The target is ureidoglycolate hydrolase from the Terrabacteria group.

Target sequence: MRQIKFKELSLEAFKQYGSFANMLEPDGYCFEGPVSRFYRDCTQQYLGTGGQASFSLCQIWERPLVIDGGEYHNYCEEAILPLDGDILMYVGPATASEFPPLDEIEVFRVPKGTLVVVNPGVWHFLPFPFQCQKVNILCILPERTYMNDCYVKELEEDDRLEIVLD

Starting minibinder sequence: MAEENWFTPEQQAKLDELMDKAVFLRRQARNSDSKKIEKLIREIFGYIREILEAAREGKNEEIDKVLEKFKKATEELEKLIKE

The predicted pose of the binder on its target:
Amino acid sequence: MRQIKFKELSLEAFKQYGSFANMLEPDGYCFEGPVSRFYRDCTQQYLGTGGQASFSLCQIWERPLVIDGGEYHNYCEEAILPLDGDILMYVGPATASEFPPLDEIEVFRVPKGTLVVVNPGVWHFLPFPFQCQKVNILCILPERTYMNDCYVKELEEDDRLEIVLD
Amino acid sequence: MAEENWFTPEQQAKLDELMDKAVFLRRQARNSDSKKIEKLIREIFGYIREILEAAREGKNEEIDKVLEKFKKATEELEKLIKE
Repeated sequence: MRQIKFKELSLEAFKQYGSFANMLEPDGYCFEGPVSRFYRDCTQQYLGTGGQASFSLCQIWERPLVIDGGEYHNYCEEAILPLDGDILMYVGPATASEFPPLDEIEVFRVPKGTLVVVNPGVWHFLPFPFQCQKVNILCILPERTYMNDCYVKELEEDDRLEIVLD
Repeated sequence: MAEENWFTPEQQAKLDELMDKAVFLRRQARNSDSKKIEKLIREIFGYIREILEAAREGKNEEIDKVLEKFKKATEELEKLIKE
């Protein structure tokens, strides 16, 4: 089984896949009052030409760190926010074929409270809890993306990758 | 007012048209072994990323420049697939 190491999330390393913002320790422009701070547009998500945003909860439990599939969306970005723990998440560049580019994927540790926005066409899949038993993840997509704009590929055993923690 | 939207109506319409075309062509090319087609698909999705990034940063002139690159790459992809 191929092995892959994770990377810490950084602007330089992630720029080809999307954007992210730390929602627990935000920076940038802020409307500050005596009892509040409002950080406008920490990041933004393209939802496509229509429809309403759907706010979904993905609950993930600890399991073997084996990447066994891939998915992408063509018409929109996907927002992913780990609510209560860190996660490991893989991304890969868009491809012509309906198969993830196994030698080009990268794995990132996404800290709790960091909102990740994944570009259209970027390969990704179900994340993993990082050094914890369970993480609740807010997922944001346009309404009906799961029905109309979701390609999923299951990896055969010989194509799977193991994430190694060094 | 225009600064509140990522795209002008004209830019949005062009992006919508090109994305629909690109997604259609990507599906038609899904079984291709052509390295040229693979390169163009990667370029097209890269241009989509660049457009969205430029919009997020308010770089309106950059949006138009990359939309033109996206259009040209999509036309070239269509030509190759029809061969």

All structures and changes in binding described here are computed predictions, not measurements.

## Round 1

Together, M19I in helix 1 and E38L in helix 2 are expected to hurt binding severely. In the starting binder, Met19 rests against target Tyr75, while Glu38 lies against target Thr95 and Ala96 and hydrogen-bonds to the Ala96 backbone. A leucine side chain cannot form that bond, and branched isoleucine may fit less well than flexible methionine. The variant cannot be placed reliably on the target, so both explanations are tentative. The starting design remains the incumbent.

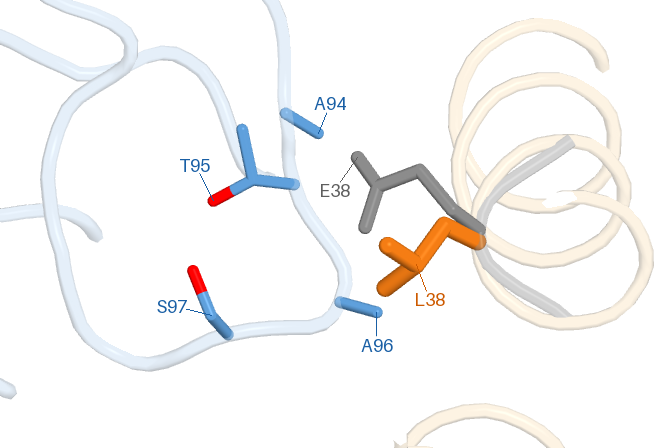
E38L near target Thr95 and Ala96, with the variant overlaid on the earlier pose, the old side chain gray, the new one orange and target residues blue. In every panel, a dashed line is a polar contact in that particular model; the text follows the consensus of the predictions, so the two can differ.

## Round 2

R26K in helix 1, paired with L52I in helix 2, is expected to help, and this variant becomes the incumbent. Binder Lys26 keeps arginine's hydrogen bond to target Asn74 but gives up its contacts with Tyr72 and the Thr95 backbone. Binder Ile52 meets target Tyr46, Glu77 and Pro120, as leucine does. These contacts do not explain the gain.

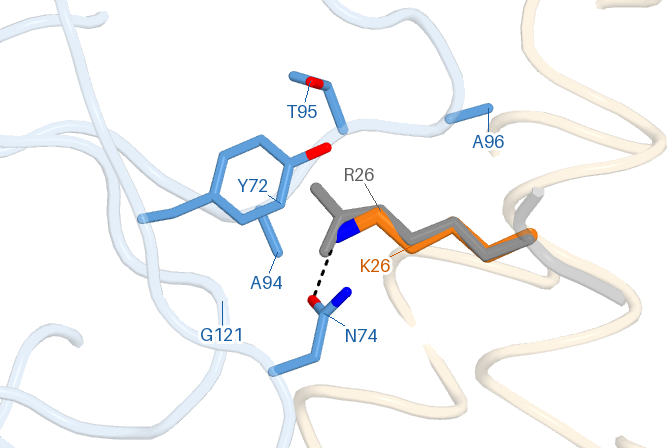
R26K beside target Tyr72, Asn74 and Thr95.

## Round 3

The combination of K26R, E38K and R42V is expected to hurt badly. Binder Arg26 recovers its original contacts, but on helix 2, Lys38 loses the hydrogen bond to the target Ala96 backbone. Nearby Val42 only grazes target Ala94, whereas arginine forms a salt bridge with target Glu104. The loss of these polar links plausibly contributes.

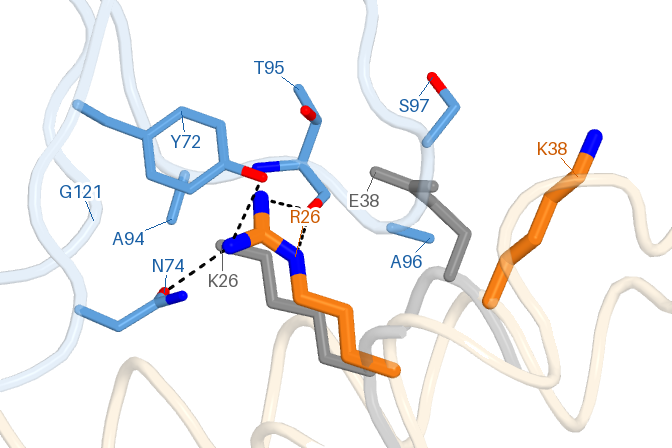
K26R and E38K near target Tyr72, Asn74, Thr95 and Ala96.

## Round 4

F7Y, D16E and K26I are jointly expected to hurt a great deal. In the incumbent, Phe7 in the N-terminal loop touches target Tyr46, Asp16 in helix 1 touches target Thr49, and Lys26 hydrogen-bonds to target Asn74. Isoleucine has no side-chain donor for that bond, but no dependable model of the complex emerges to show which mutation matters.

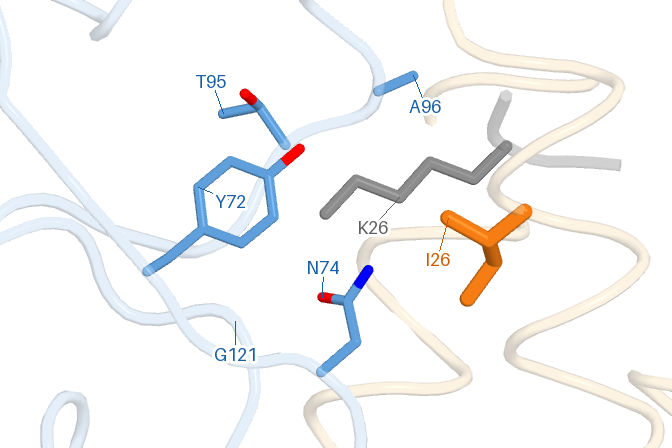
K26I near target Tyr72 and Asn74.

## Round 5

Combining K26R with R42N is expected to hurt sharply. Binder Asn42 trades the salt bridge to target Glu104 for contact with Pro93 and a hydrogen bond to the Ala94 backbone. The binder shifts: its Arg26 reaches target Tyr72 and Thr95 but makes no bond to Asn74, and its Arg30 leaves target Glu98. As in round 3, removal of binder Arg42 is a plausible cause, although both variants also carry K26R.

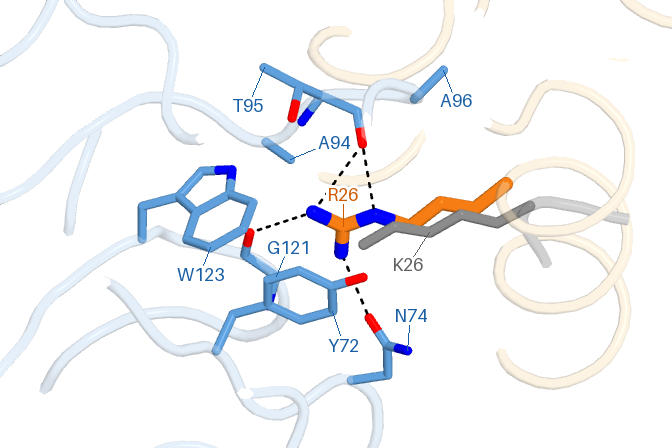
K26R among target Tyr72, Asn74 and Thr95.

## Round 6

This round introduces W6R, K26R and E38P, which are expected to hurt greatly. The variant has no well-defined binding position. In the incumbent, Trp6 in the N-terminal loop lies against target Gln44 and Tyr46, and arginine replaces that aromatic surface with a charge. Proline at binder position 38 cannot reproduce glutamate's bond to target Ala96 and may disturb helix 2.

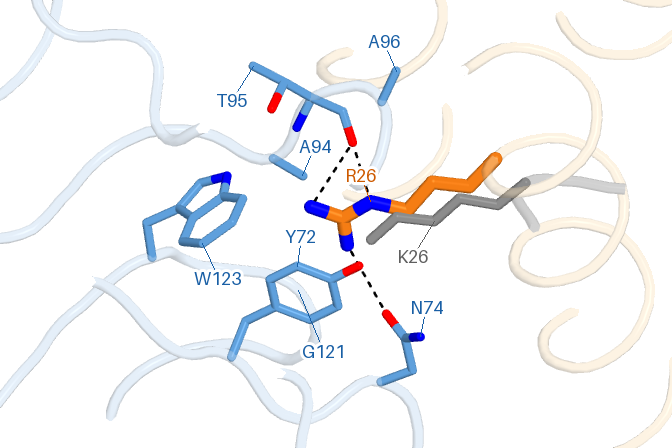
K26R with target Tyr72, Asn74, Thr95 and Trp123.

## Round 7

D16H, F24S and K71E are expected to help, and all three pass into the incumbent. Binder His16 sits against target Thr49, as aspartate does. Binder positions 24 in helix 1 and 71 in helix 3 have no persistent target contact before or after. A larger, mostly neutral ring may suit position 16, or the effect may arise within the binder; the contacts leave this open.

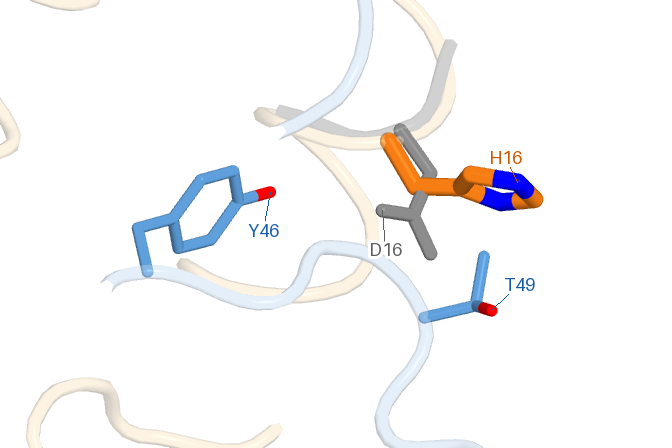
D16H beside target Tyr46 and Thr49.

## Round 8

Taken together, M19K, R30K and I52L are expected to hurt. Binder Lys30 in helix 1 still meets target Glu98, and Leu52 keeps isoleucine's partners. The clearest change is at binder position 19, where methionine nestles against target Tyr46 and Tyr75. Lysine stays against Tyr75 and hydrogen-bonds to its backbone and to Tyr46, but those bonds may not repay the cost of partly burying a charge.

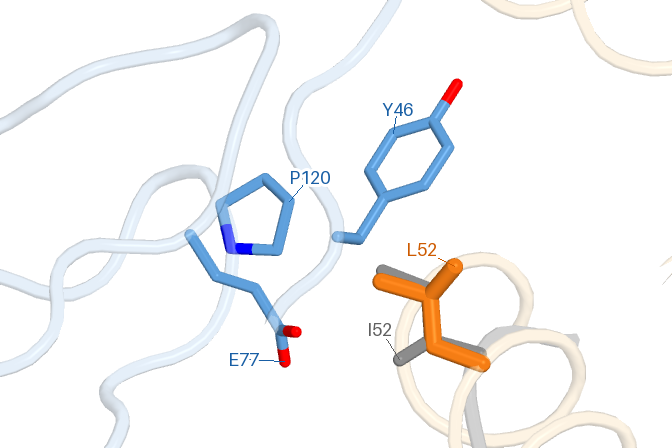
I52L against target Tyr46, Glu77 and Pro120.

## Round 9

The set L15E, R30A and I48T is expected to hurt. Binder Glu15 in helix 1 adds a hydrogen bond to target Tyr46, Thr48 in helix 2 moves from target Pro120 to Tyr46, and Ala30 only brushes the target loop around Glu98. Although some contacts form elsewhere, binder Trp6 and Phe7 both leave Tyr46, and Trp6 loses its bond to target Gln44. The polar replacements may disrupt the hydrophobic cluster around Tyr46.

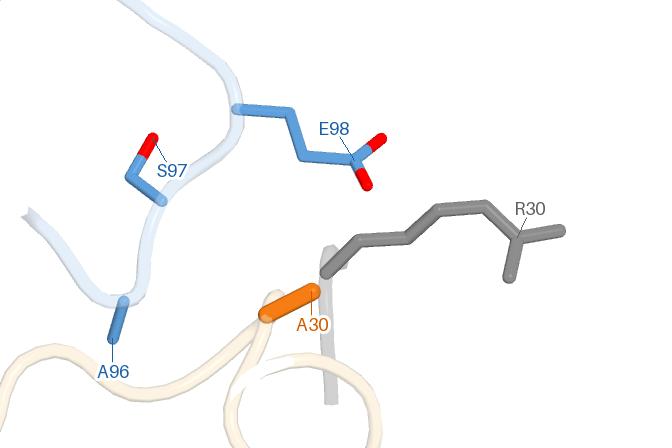
R30A near target Ala96, Ser97 and Glu98.

## Round 10

L15F, I41V and R56K are expected to help, giving a new incumbent. Binder Phe15 keeps the contact with target Tyr46, now with an aromatic ring. On helix 2, Val41 still meets target Ala96, while Lys56 preserves the salt bridge to target Glu77 and the bond to the Gln44 backbone, adding packing against Gln44. Binder Trp6 also reaches target Gln45, and binder Arg30 gains a salt bridge to target Glu98. A closer fit along the target's Gln44–Tyr46 loop may be responsible, but no mutation is isolated.

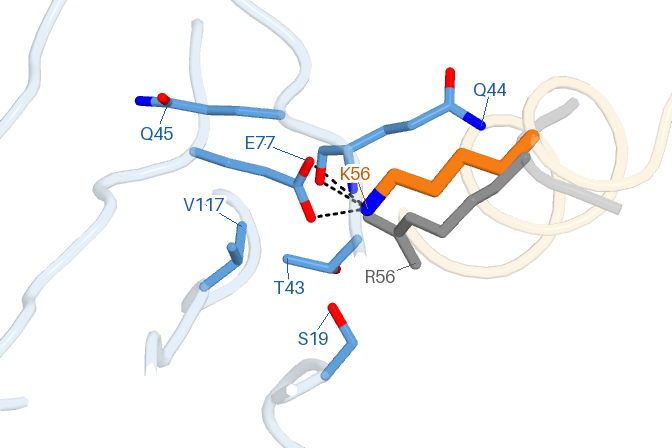
R56K beside target Gln44 and Glu77.

## Round 11

R30A with R49A is expected to make little difference, so the incumbent stays. Binder Ala30 still touches target Glu98 but loses the salt bridge. On helix 2, Ala49 keeps target Asn119 but loses Gln16, and Ile52 parts from target Glu77. Neither arginine appears essential, which suggests that the setback in round 9 owes more to L15E or I48T than to R30A.

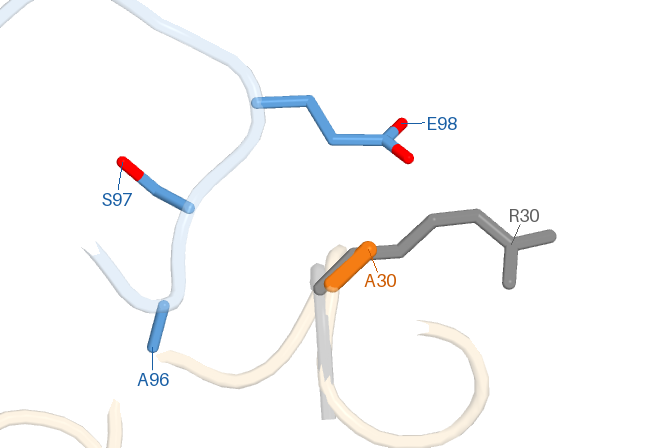
R30A alongside target Ala96, Ser97 and Glu98.

## Round 12

With D20E, V23I and E53Y, binding is expected to stay about the same, and the mutations are not kept. On helix 1, binder Glu20 turns a marginal contact with target Tyr75 into packing and a hydrogen bond, while Ile23 retains target Asn74 and Tyr75. Binder Tyr53, at a previously unengaged helix 2 position, bonds to target Asn119 and the backbones of Lys15 and Gly18. The added bonds bring no evident benefit, perhaps because they merely replace bonds to water.

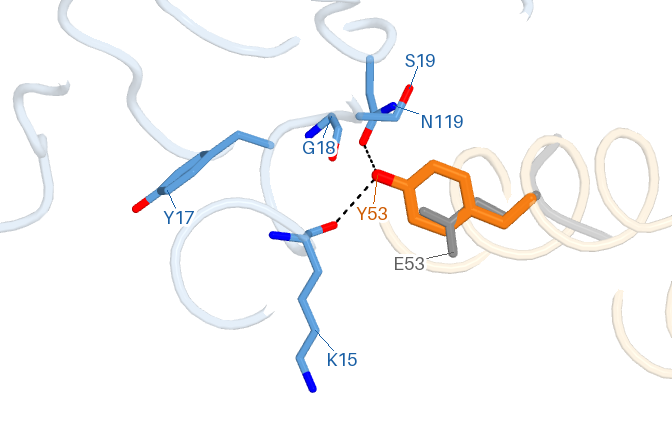
E53Y near target Lys15, Gly18 and Asn119.

## Round 13

Pairing H16R with R49G is expected to hurt severely. The binder docks differently: its residue 16 abandons target Tyr46 and Thr49 for a salt bridge with Glu104, and its residue 49 leaves target Gln16 and Asn119 to skim Asn74 and Tyr75. Since alanine is tolerated at position 49 in round 11, a helix loosened by glycine or the new charge at position 16 seems a likelier cause than the lost arginine contacts.

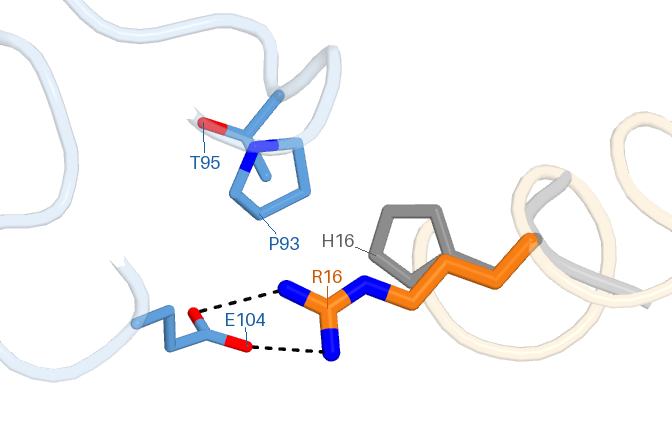
H16R near target Pro93, Thr95 and Glu104, with the old binder overlaid on the new pose.

## Round 14

F15P, K26S and R49M are expected to hurt heavily. No reliable bound arrangement is found. Proline removes the binder ring facing target Tyr46 and probably distorts helix 1, while serine at position 26 may be too short to reach target Tyr72 and Asn74. R49M is a weaker suspect, given the earlier tolerance of alanine there.

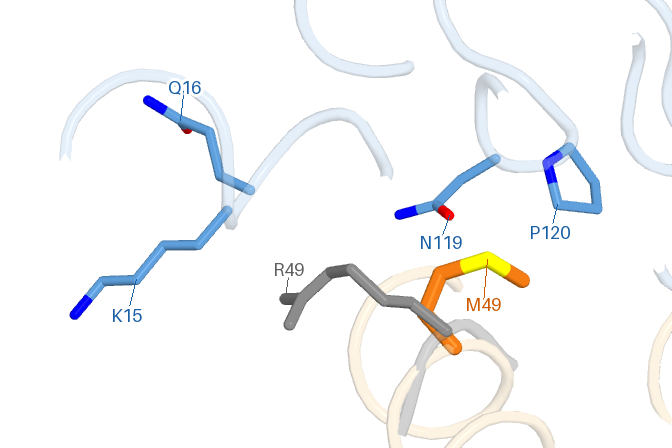
R49M near target Gln16 and Asn119.

## Round 15

Introducing D20N, E38R and R42E is expected to hurt. Binder Asn20, like aspartate, scarcely reaches target Tyr75. Binder Arg38 stays against target Ala96 but loses the backbone hydrogen bond and the contact with Thr95. Binder Glu42 forfeits the salt bridge to target Glu104 and may be repelled by it. The charge reversals on helix 2 are the likelier causes, though their effects cannot be separated.

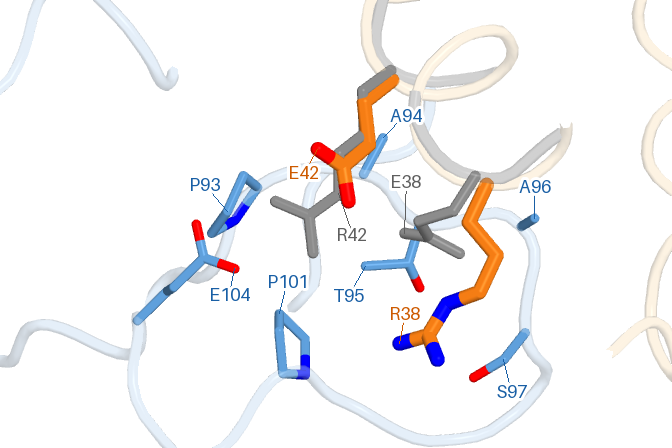
R42E and E38R near target Ala94, Thr95, Ala96 and Glu104.

## Round 16

W6M and V41Y together are expected to hurt greatly. Binder Met6 holds none of tryptophan's contacts with target Gln44, Gln45 and Tyr46, while the bulkier Tyr41 covers target Thr95 as well as Ala96. Elsewhere, binder Lys26 swaps its bond to target Asn74 for bonds to Tyr72 and the Thr95 backbone, binder Asp20 bonds to target Tyr75, and binder Arg30 loses its salt bridge. Either the missing tryptophan or crowding at position 41 could account for the result.

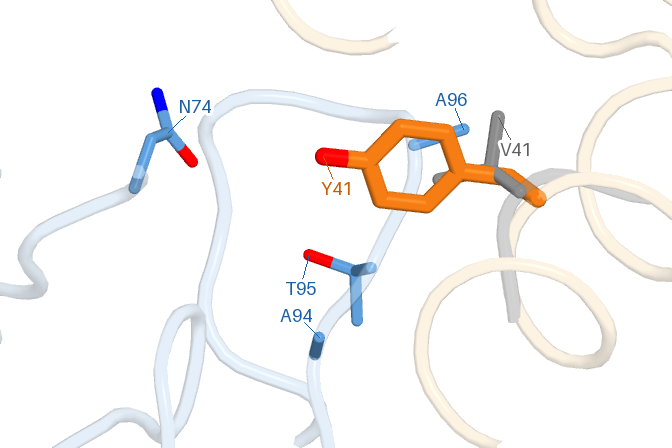
V41Y beside target Thr95 and Ala96.

## Final design

The best design is the incumbent from round 10, which carries L15F, D16H, F24S, R26K, I41V, L52I, R56K and K71E. It is predicted to bind far better than the starting design, and its interface is modelled with confidence.

Final sequence: MAEENWFTPEQQAKFHELMDKAVSLKRQARNSDSKKIEKLVREIFGYIREIIEAAKEGKNEEIDKVLEKFEKATEELEKLIKE

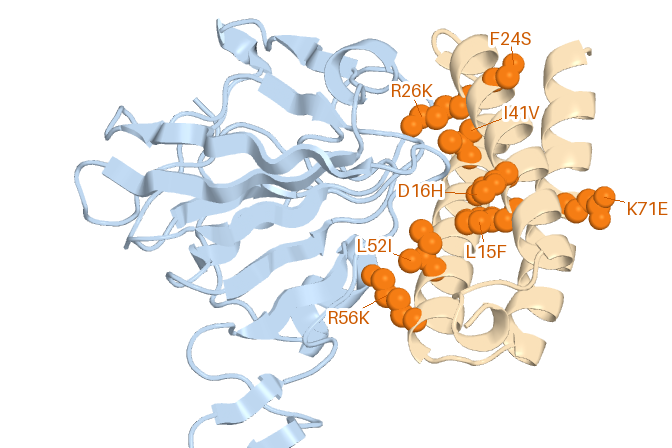
The final complex, with the target pale blue, the binder pale orange and side chains that differ from the start as orange spheres.

The predictions favor a hydrophobic center on the binder: aromatic Trp6 and Phe15 against target Tyr46, Met19 and Val23 against target Tyr75, and Phe45, Ile48 and Ile52 over target Pro120. Compact Val41 faces target Ala96. Around this center they favor polar links from binder His16 to target Tyr46, Lys26 to target Asn74 and Glu38 to the target Ala96 backbone, with the positive charges of Arg42 and Lys56 opposite target Glu104 and Glu77, respectively. Binder Arg30 and Arg49 appear dispensable, and extra hydrogen bonds from positions 20 and 53 bring no clear predicted gain.

The predictions disfavor variants that put charged or polar residues at binder positions 15, 19 or 48, replace Trp6, Lys26, Glu38 or Arg42, place a bulky ring at position 41, or introduce proline or glycine into the interface helices. These preferences are inferred from mutations made in groups, and the role of Phe45 rests on its modelled contacts alone.